# Shaping a minibinder against a bacterial monooxygenase

The target is a monooxygenase protein from Actinomycetota. Its binding site combines strands and loops, with the nonpolar V12 and F81, the aromatic Y45 and the positively charged R14, R42 and R47.

Target sequence: MTDRHVKMVGPVVRGMDADLAEAVIEAVEIDNPGAQVHVDDRGGYIRVSVPQRCRLTQTSLEEALGRPFPLAQLEPSLSAFAGRMNLTDDEIVWYLDRED

Starting binder: SLFSSPEEAKEKVRELIEKVGEEEMRYLADELQVLIDLGLDPEEDYDPSLAWRGIVKVAERYGIDLDELLRIVLVYLYMERPTENVRRVYEELN

This is the structural model for those sequences.
């Protein structure tokens, strides 16, 4: 069988706010049902990644945090990401570079 | 090399912490660690721009030369978290 390397996408989240970092993990699990969510804890930050497409909604993040949290306020806690990132008022999506 | 002596390097770290504070220094170290790890991850296609912008904003806020800031933060990071990747970068630049 030919090896295929599935491209992973998603955020790198600083670990200084541990509650927020854990809430992102939980929200990603909720918002990407059936997908294999990978979490790589590097001590000072975590990498959260999903094959091909990773969605994170404000609703799920607020539920995980237990408080209102405008999605734009997440960006200061993001250090990097794999794939391309699209931020709207309601969700962030990381996705693969598009081909025609 | 990064600095002319280990004592100069430690003094620069101390001076920077005094200027920006311990929380800002940890922030800078965290972001630099991300940049180092992503630069050495051979099969990942990460966009590191948020970490980079964060460091640049601190340099601008405090009026510190970016190259000098990065060198001092690298010394601090090596002292605090000498992971394999951090050690590799530190030794290459010394």
């Amino acid at each position: 069988m030919t090896d295929r390397h599935v491209k992973m996408v998603g955020p790198v989240v600083r670990g200084m706010d541990a509650d927020l970092a854990e809430a992102v993990i939980e929200a990603v699990e909720i918002d990407n049902p059936g997908a294999q969510v990978h979490v790589d804890d590097r001590g000072g930050y975590i990498r959260v990644s999903v094959p091909q497409r990773c969605r994170l909604t404000q609703t799920s993040l607020e539920e995980a945090l237990g408080r209102p949290f405008p999605l734009a306020q997440l960006e200061p806690s993001l250090s990097a990401f794999a794939g391309r990132m699209n931020l709207t008022d309601d969700e962030i999506v990381w996705y693969l570079d598009r081909e025609d | 090399s990064l600095f002319s002596s280990p004592e100069e390097a430690k003094e620069k770290v101390r001076e920077l912490i005094e200027k920006v504070g311990e929380e800002e220094m940890r922030y800078l170290a965290d972001e630099l660690q991300v940049l180092i790890d992503l630069g050495l991850d051979p099969e990942e296609d990460y966009d590191p721009s948020l970490a980079w912008r964060g460091i640049v904003k601190v340099a601008e806020r405090y009026g510190i030369d970016l190259d000098e800031l990065l060198r001092i933060v690298l010394v601090y990071l090596y002292m605090e978290r000498p992971t394999e990747n951090v050690r590799r970068v530190y030794e290459e630049l010394n």

The 94-residue binder meets this site through helix 2, helix 3 and the loop between them. All structures here come from models, and their effects on binding are computed, not measured. Every swap is in the binder, and each round is compared with the parent sequence, the best design so far.

## Helix 3 and the flank of helix 2

Round 1. Up, down or flat: how does R53→A affect predicted binding?

Result: Flat. Neither arginine nor alanine keeps steady contact with the target from this helix 3 position, so shortening the side chain appears to cost little. The parent sequence stays.

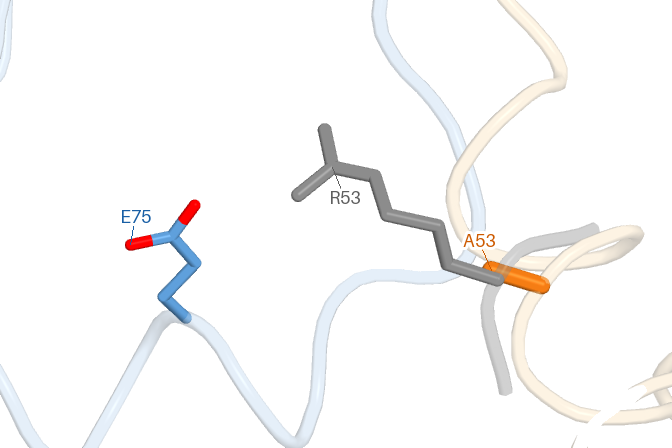
R53→A near target E75, with the old side chain gray, the new one orange and target residues blue. Throughout, dashed lines are the polar contacts of just the one model drawn; the description keeps to bonds found in a majority of the models.

Round 2. Do L38→F, A51→Y and R53→M strengthen or weaken the modelled complex?

Result: They weaken it greatly, leaving no reliable placement. In the parent sequence, helix 2's L38 grazes target R47 and A80, while helix 3's A51 rests on target S79 and shares a backbone hydrogen bond with it. Aromatic rings may crowd these spots, but no single swap can be blamed.

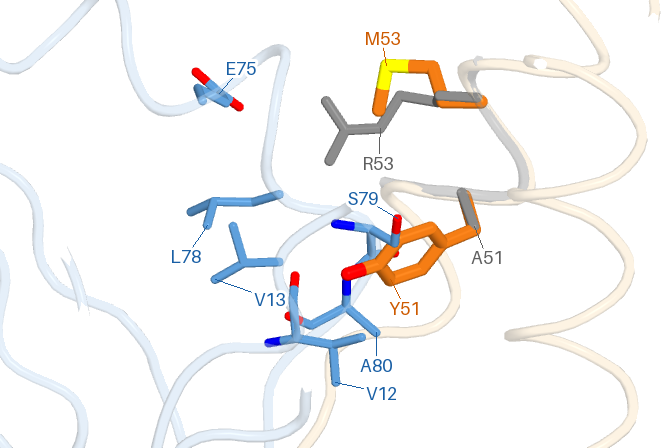
A51→Y and R53→M, overlaid on the earlier pose, with target V12, V13, E75 and L78 to A80.

Round 3. What verdict would you give Y27→F, P42→N and K57→E?

Result: Favourable; predicted binding goes up, and all three enter the parent sequence. F27 in helix 2 lies against target R14, as tyrosine did. Loop position 42 and helix 3 position 57 make no steady target contact before or after. New salt bridges join binder D41 to target R42 and binder R53 to target E75. These may explain the gain, though which swap brings them about is unclear.

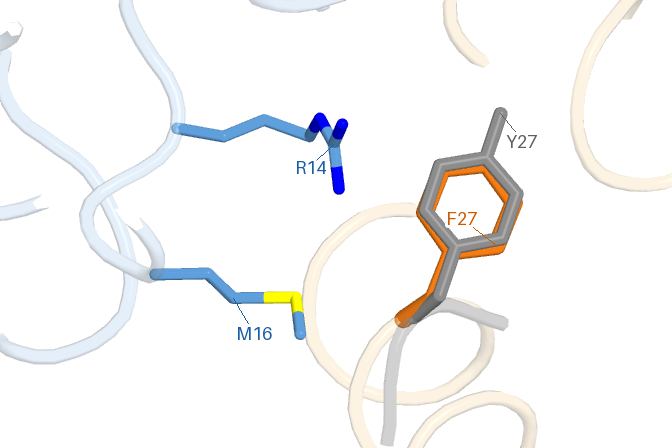
Y27→F beside target R14 and M16.

Round 4. Is predicted binding up, down or flat with F27→L, A51→V and R81→M?

Result: Down, by a lot. L27 contacts target M16 instead of R14. V51 keeps the backbone bond to target S79 but loses alanine's packing there, and binder R53 loses its salt bridge. Binder loop position 81 only skims the target either way. A flat ring may suit the arginine better, and branched valine may fit poorly against the strand.

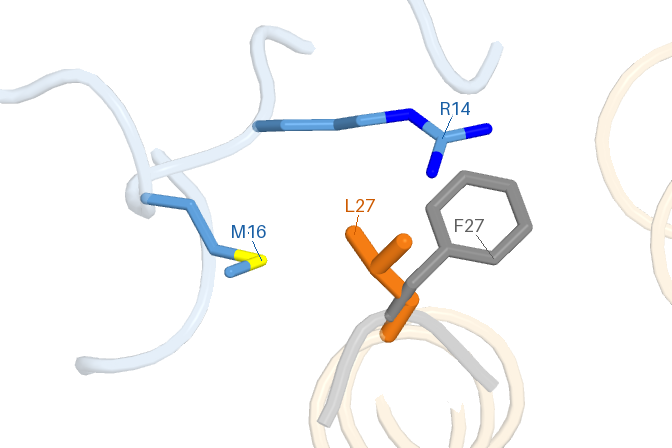
F27→L beside target R14 and M16.

## The connecting loop and its neighbours

Round 5. Does Y46→F strengthen or weaken the predicted complex?

Result: It weakens it. The loop's ring still covers target V12, F81 and A82 and now also meets target R47, but binder D41 loses its salt bridge to that arginine. Tyrosine's hydroxyl may help keep this polar edge arranged, although it has no hydrogen bond to the target to show for it.

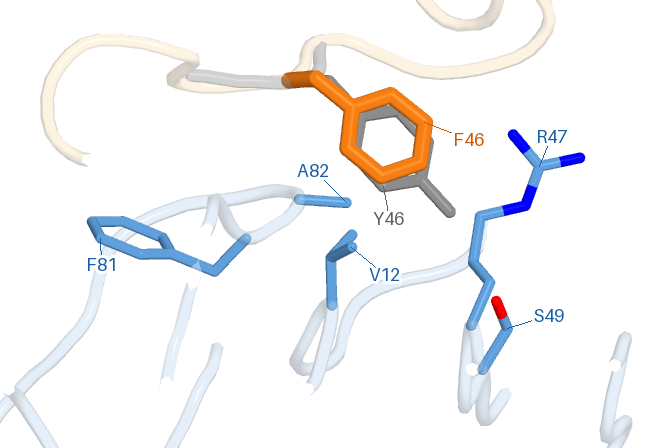
Y46→F among target V12, R47, S49, F81 and A82.

Round 6. What is your verdict on Q33→V with Y46→G?

Result: Strongly unfavourable; predicted binding falls. V33 in helix 2 still lies on target Y45 but cannot make glutamine's hydrogen bond to the backbone of target R42. G46 only brushes target F81 and A82, probably leaving the nonpolar patch exposed. Binder V34 also loses target V12, and the D41 bridge to target R47 disappears.

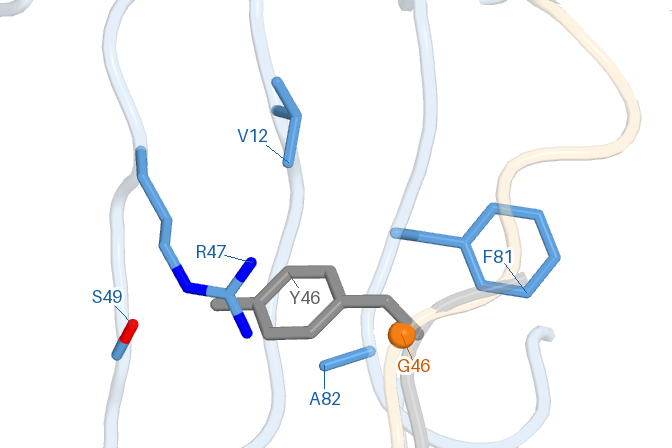
Y46→G among target V12, R47, S49, F81 and A82.

Round 7. Up, down or flat for E23→D, E31→A and E43→M?

Result: Sharply down in the prediction, with the binder shifting position. Helix 2's E31 had hydrogen-bonded to target S79, whereas A31 sits against target F81. Positions 23, in helix 2, and 43, in the loop, lose faint contacts with target M16 and R47 respectively. The missing hydrogen bond is a plausible cause, but it is not tested alone.

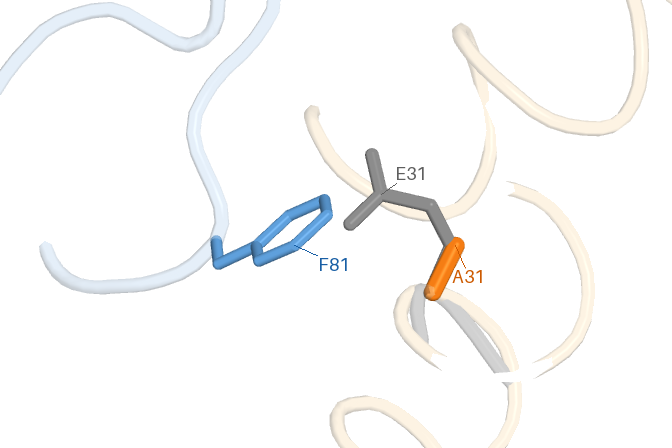
E31→A near target F81, with the old binder overlaid on the new pose.

Round 8. Do L38→N, E43→Y and L50→G strengthen or weaken the complex?

Result: They are predicted to weaken it severely, and no dependable arrangement emerges. Binder L38 and E43 had only light contacts around target R47, but helix 3's L50 covered target E75, L78, S79 and F81. Glycine removes that surface and adds flexibility, which may contribute.

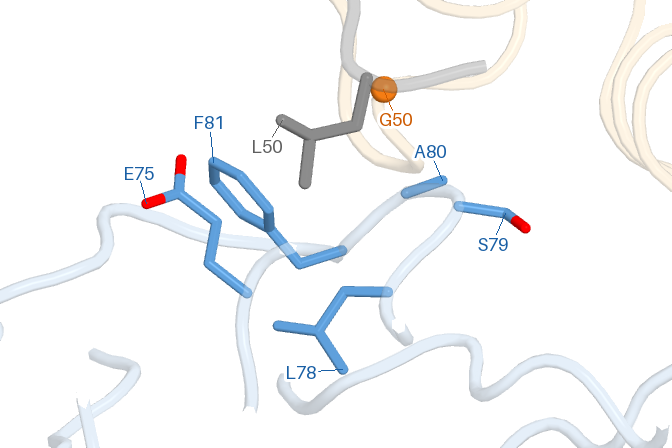
L50→G, overlaid on the earlier pose, with target E75 and L78 to F81.

Round 9. How would you judge E31→L with A51→H?

Result: Very unfavourable; predicted binding drops and the binder's position becomes uncertain. Both original residues engage target S79. Leucine cannot reproduce glutamate's hydrogen bond, and histidine may be too bulky where the two backbones meet.

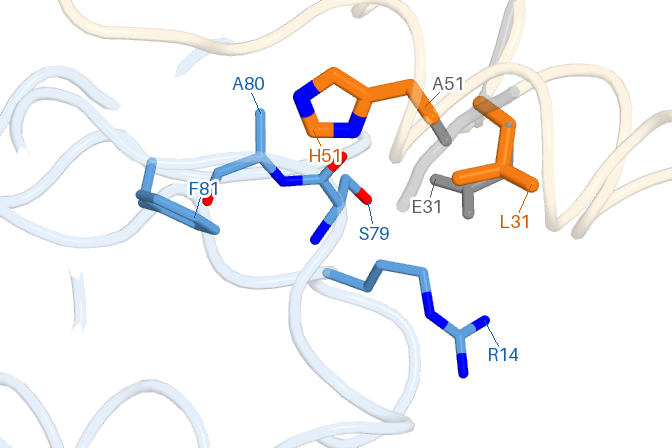
A51→H and E31→L, overlaid on the earlier pose, with target R14 and S79 to F81.

## The acidic end of helix 2

Round 10. Is binding up, down or flat with D37→Y, D41→E and D45→I?

Result: Far down in the model, with no trustworthy pose. Binder D37 had a salt bridge to target R42 and both hydrogen-bonded to and packed against target Y45. Binder D41 paired with target R42 and R47, while loop residue D45 paired with target K7 and shared a backbone bond with target G83. Removing two negative charges plausibly suits this positive surface poorly.

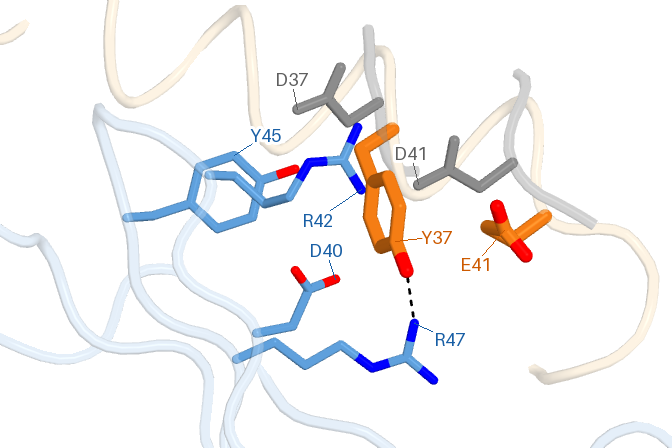
D37→Y and D41→E with target D40, R42, Y45 and R47.

Round 11. Does D41→E alone strengthen or weaken the predicted complex?

Result: It strengthens it, and E41 joins the parent sequence. The salt bridges to target R42 and R47 remain, so the contacts alone do not explain the gain. The longer side chain may reach both more comfortably, and glutamate generally suits helices better. This points to D37→Y, D45→I or both as the trouble in round 10.

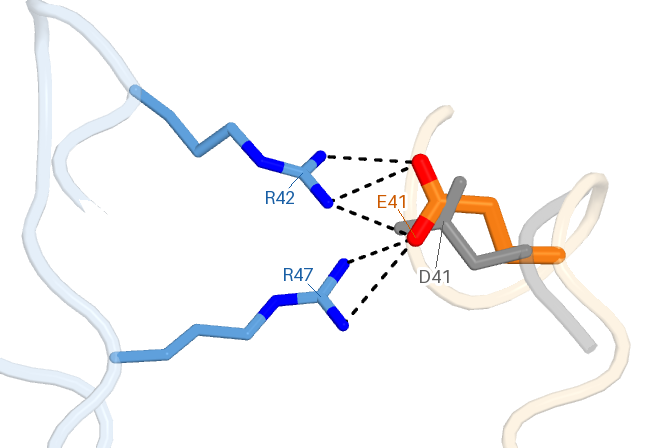
D41→E with target R42 and R47.

Round 12. What verdict fits E41→S, D45→A and A51→P?

Result: Highly unfavourable; expected binding falls and the model finds no convincing placement. Serine and alanine remove the charges that paired with target R42, R47 and K7. Proline has no backbone NH and may disturb the hydrogen bond between binder position 51 and target S79. Any of these could matter.

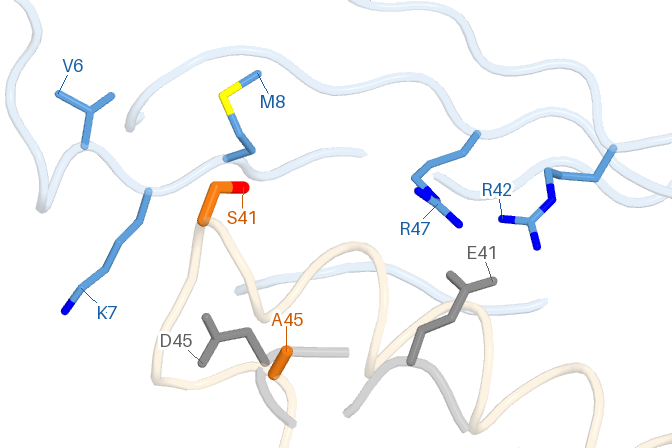
D45→A and E41→S with target V6, K7, M8, R42 and R47.

Round 13. Up, down or flat for E41→I?

Result: Predicted binding is steeply down, and the binder adopts a different pose. The salt bridges to target R42 and R47 vanish, and isoleucine finds no lasting contact. As the only swap, it argues that this position needs an acid.

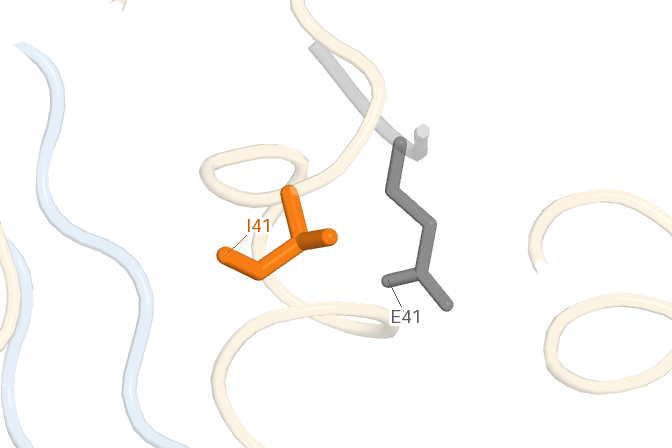
E41→I, with the old binder overlaid on the new pose and no target residue close enough to draw.

## Across both helices and the loop

Round 14. Do E31→W and Y46→I strengthen or weaken the modelled complex?

Result: They weaken it greatly. In the current parent sequence, E31 packs against and forms a salt bridge with target R14, and hydrogen-bonds to target S79. Tryptophan merely rests on S79. I46 keeps target F81 and A82 but trades V12 for R47, and binder D45 loses its backbone bond to target G83. Nonpolar bulk seems a poor substitute for these specific contacts.

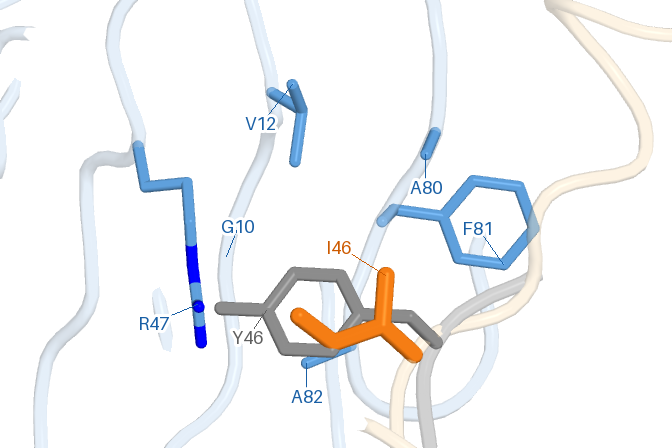
Y46→I among target G10, V12, R47 and A80 to A82.

Round 15. What is your verdict on D30→S, V34→N and E43→S?

Result: Strongly unfavourable; predicted binding falls despite new hydrogen bonds. In helix 2, S30 stays on target G44 and bonds to its backbone, while N34 keeps target Y45 and bonds to target S79. However, position 34 stops packing on target V12 and S79, binder A51 stops packing on S79, and S43 gives up a salt bridge to target R47. Binder Y46 and R81 gain contacts with target R47 and G43 respectively. Burying polar asparagine in place of valine may be costly.

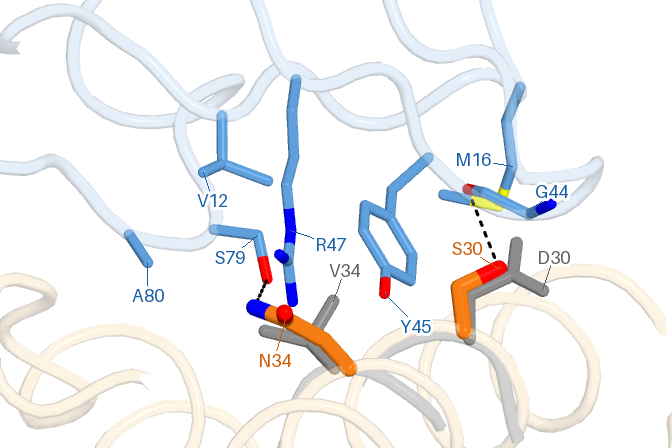
V34→N and D30→S with target V12, M16, G44, Y45, R47, S79 and A80.

Round 16. Is predicted binding up, down or flat with E43→P and L50→P?

Result: Up, and both prolines are carried forward. P50 sits on target S79 and A80, where leucine had contacted E75, L78 and S79. P43 gives up the salt bridge to target R47, but binder N42 now hydrogen-bonds to that arginine. Binder Q33 and D45 lose their bonds to the target backbone. The contacts do not clearly explain the gain; the prolines may stiffen the loop and the start of helix 3 in a useful shape.

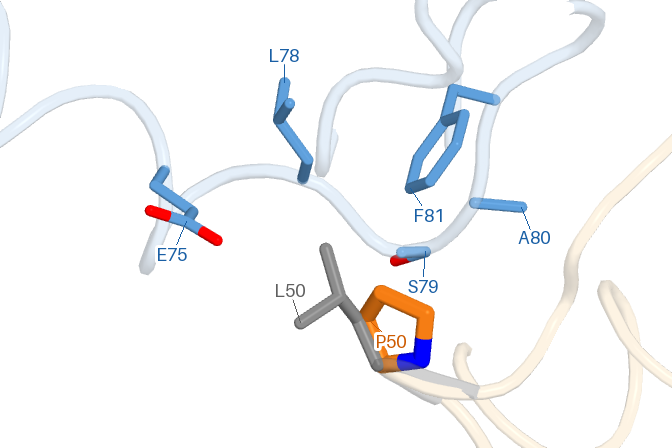
L50→P with target E75 and L78 to F81.

Round 17. Does L38→N strengthen or weaken the predicted complex?

Result: It weakens it. L38 now lies against target R47, and asparagine loses that contact, although binder Y46 picks one up. Leucine probably supports the arginine's hydrocarbon stem better than a small polar group can.

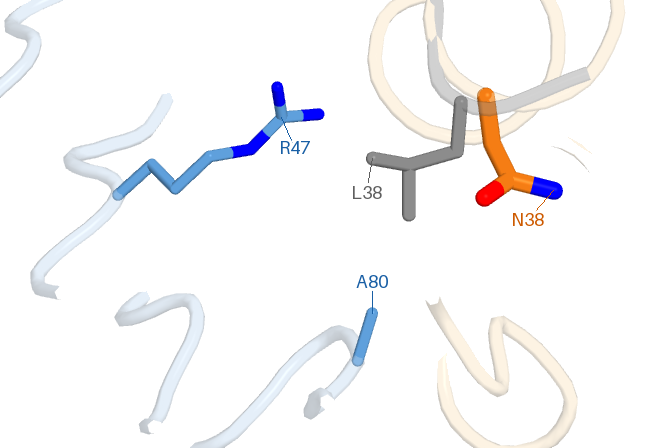
L38→N near target R47 and A80.

Round 18. How would you judge E31→N, V34→L and Y46→D?

Result: Very unfavourable; predicted binding falls, with no well-defined complex. N31 lacks the charge that paired with target R14. L34 adds bulk where valine met target Y45 and S79, and D46 replaces the ring over target V12, F81 and A82 with a charge. Each is a plausible contributor.

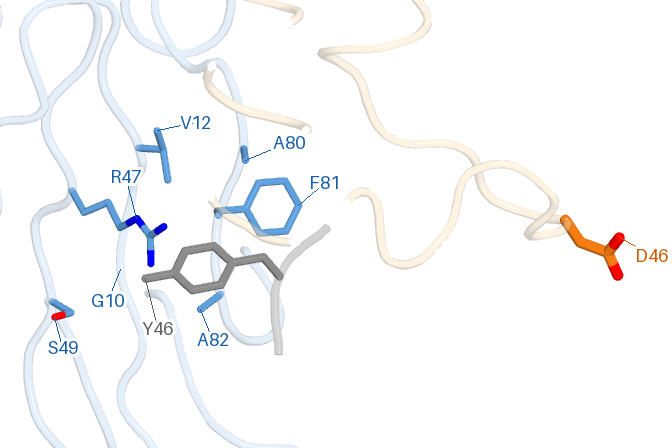
Y46→D, overlaid on the earlier pose, with target G10, V12, R47, S49 and A80 to A82.

Round 19. Up, down or flat for E31→Q with Y46→R?

Result: Down in the prediction. Q31 keeps the hydrogen bond to target S79 but loses R14, which pairs with binder D30 instead. Binder R46 retains tyrosine's packing and adds hydrogen bonds to target S49 and the backbones of G10, P11 and V48. Binder E44 gains target M8, but binder R26 and D30 lose target M16 and G44 respectively, and E41 loses its bridge to target R47. The new bonds apparently fail to offset these losses.

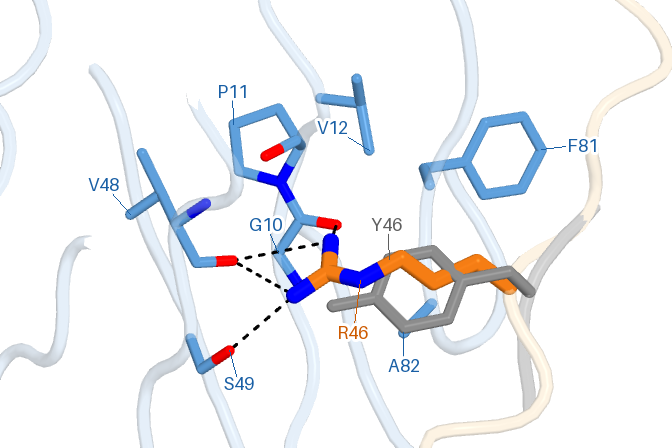
Y46→R with target G10, P11, V12, V48, S49, F81 and A82.

## What the target wants

The best design comes from round 16 and carries Y27→F, D41→E, P42→N, E43→P, L50→P and K57→E. Its interface is modelled confidently, and it is predicted to bind far better than the starting binder.

Final binder: SLFSSPEEAKEKVRELIEKVGEEEMRFLADELQVLIDLGLENPEDYDPSPAWRGIVEVAERYGIDLDELLRIVLVYLYMERPTENVRRVYEELN

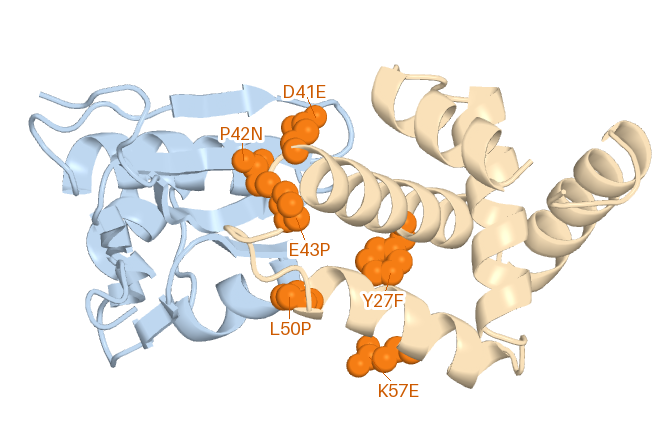
The final complex, with the target pale blue, the binder pale orange and side chains that differ from the start as orange spheres.

The predictions favour acids on helix 2 facing the target's arginines: E31 for R14, D37 for R42 and E41 for both R42 and R47. Position 41 has the clearest evidence, with glutamate ahead of aspartate and isoleucine far behind.

They also favour fitted packing: binder F27 on target R14 and M16, V34 on target Y45 and S79, L38 on target R47, and Y46 over target V12, F81 and A82. Even phenylalanine falls short at position 46.

Along the target's S79 to F81 strand, the favoured design makes backbone hydrogen bonds through binder D47 and A51, with compact side chains at 50 and 51. Support for alanine at 51 and the two prolines comes only from combined swaps.

The models suggest avoiding neutral replacements for those helix 2 acids, bulk at position 51, and polar residues at 34 or 38. Extra hydrogen bonds need not help when they come at the expense of packing or salt bridges.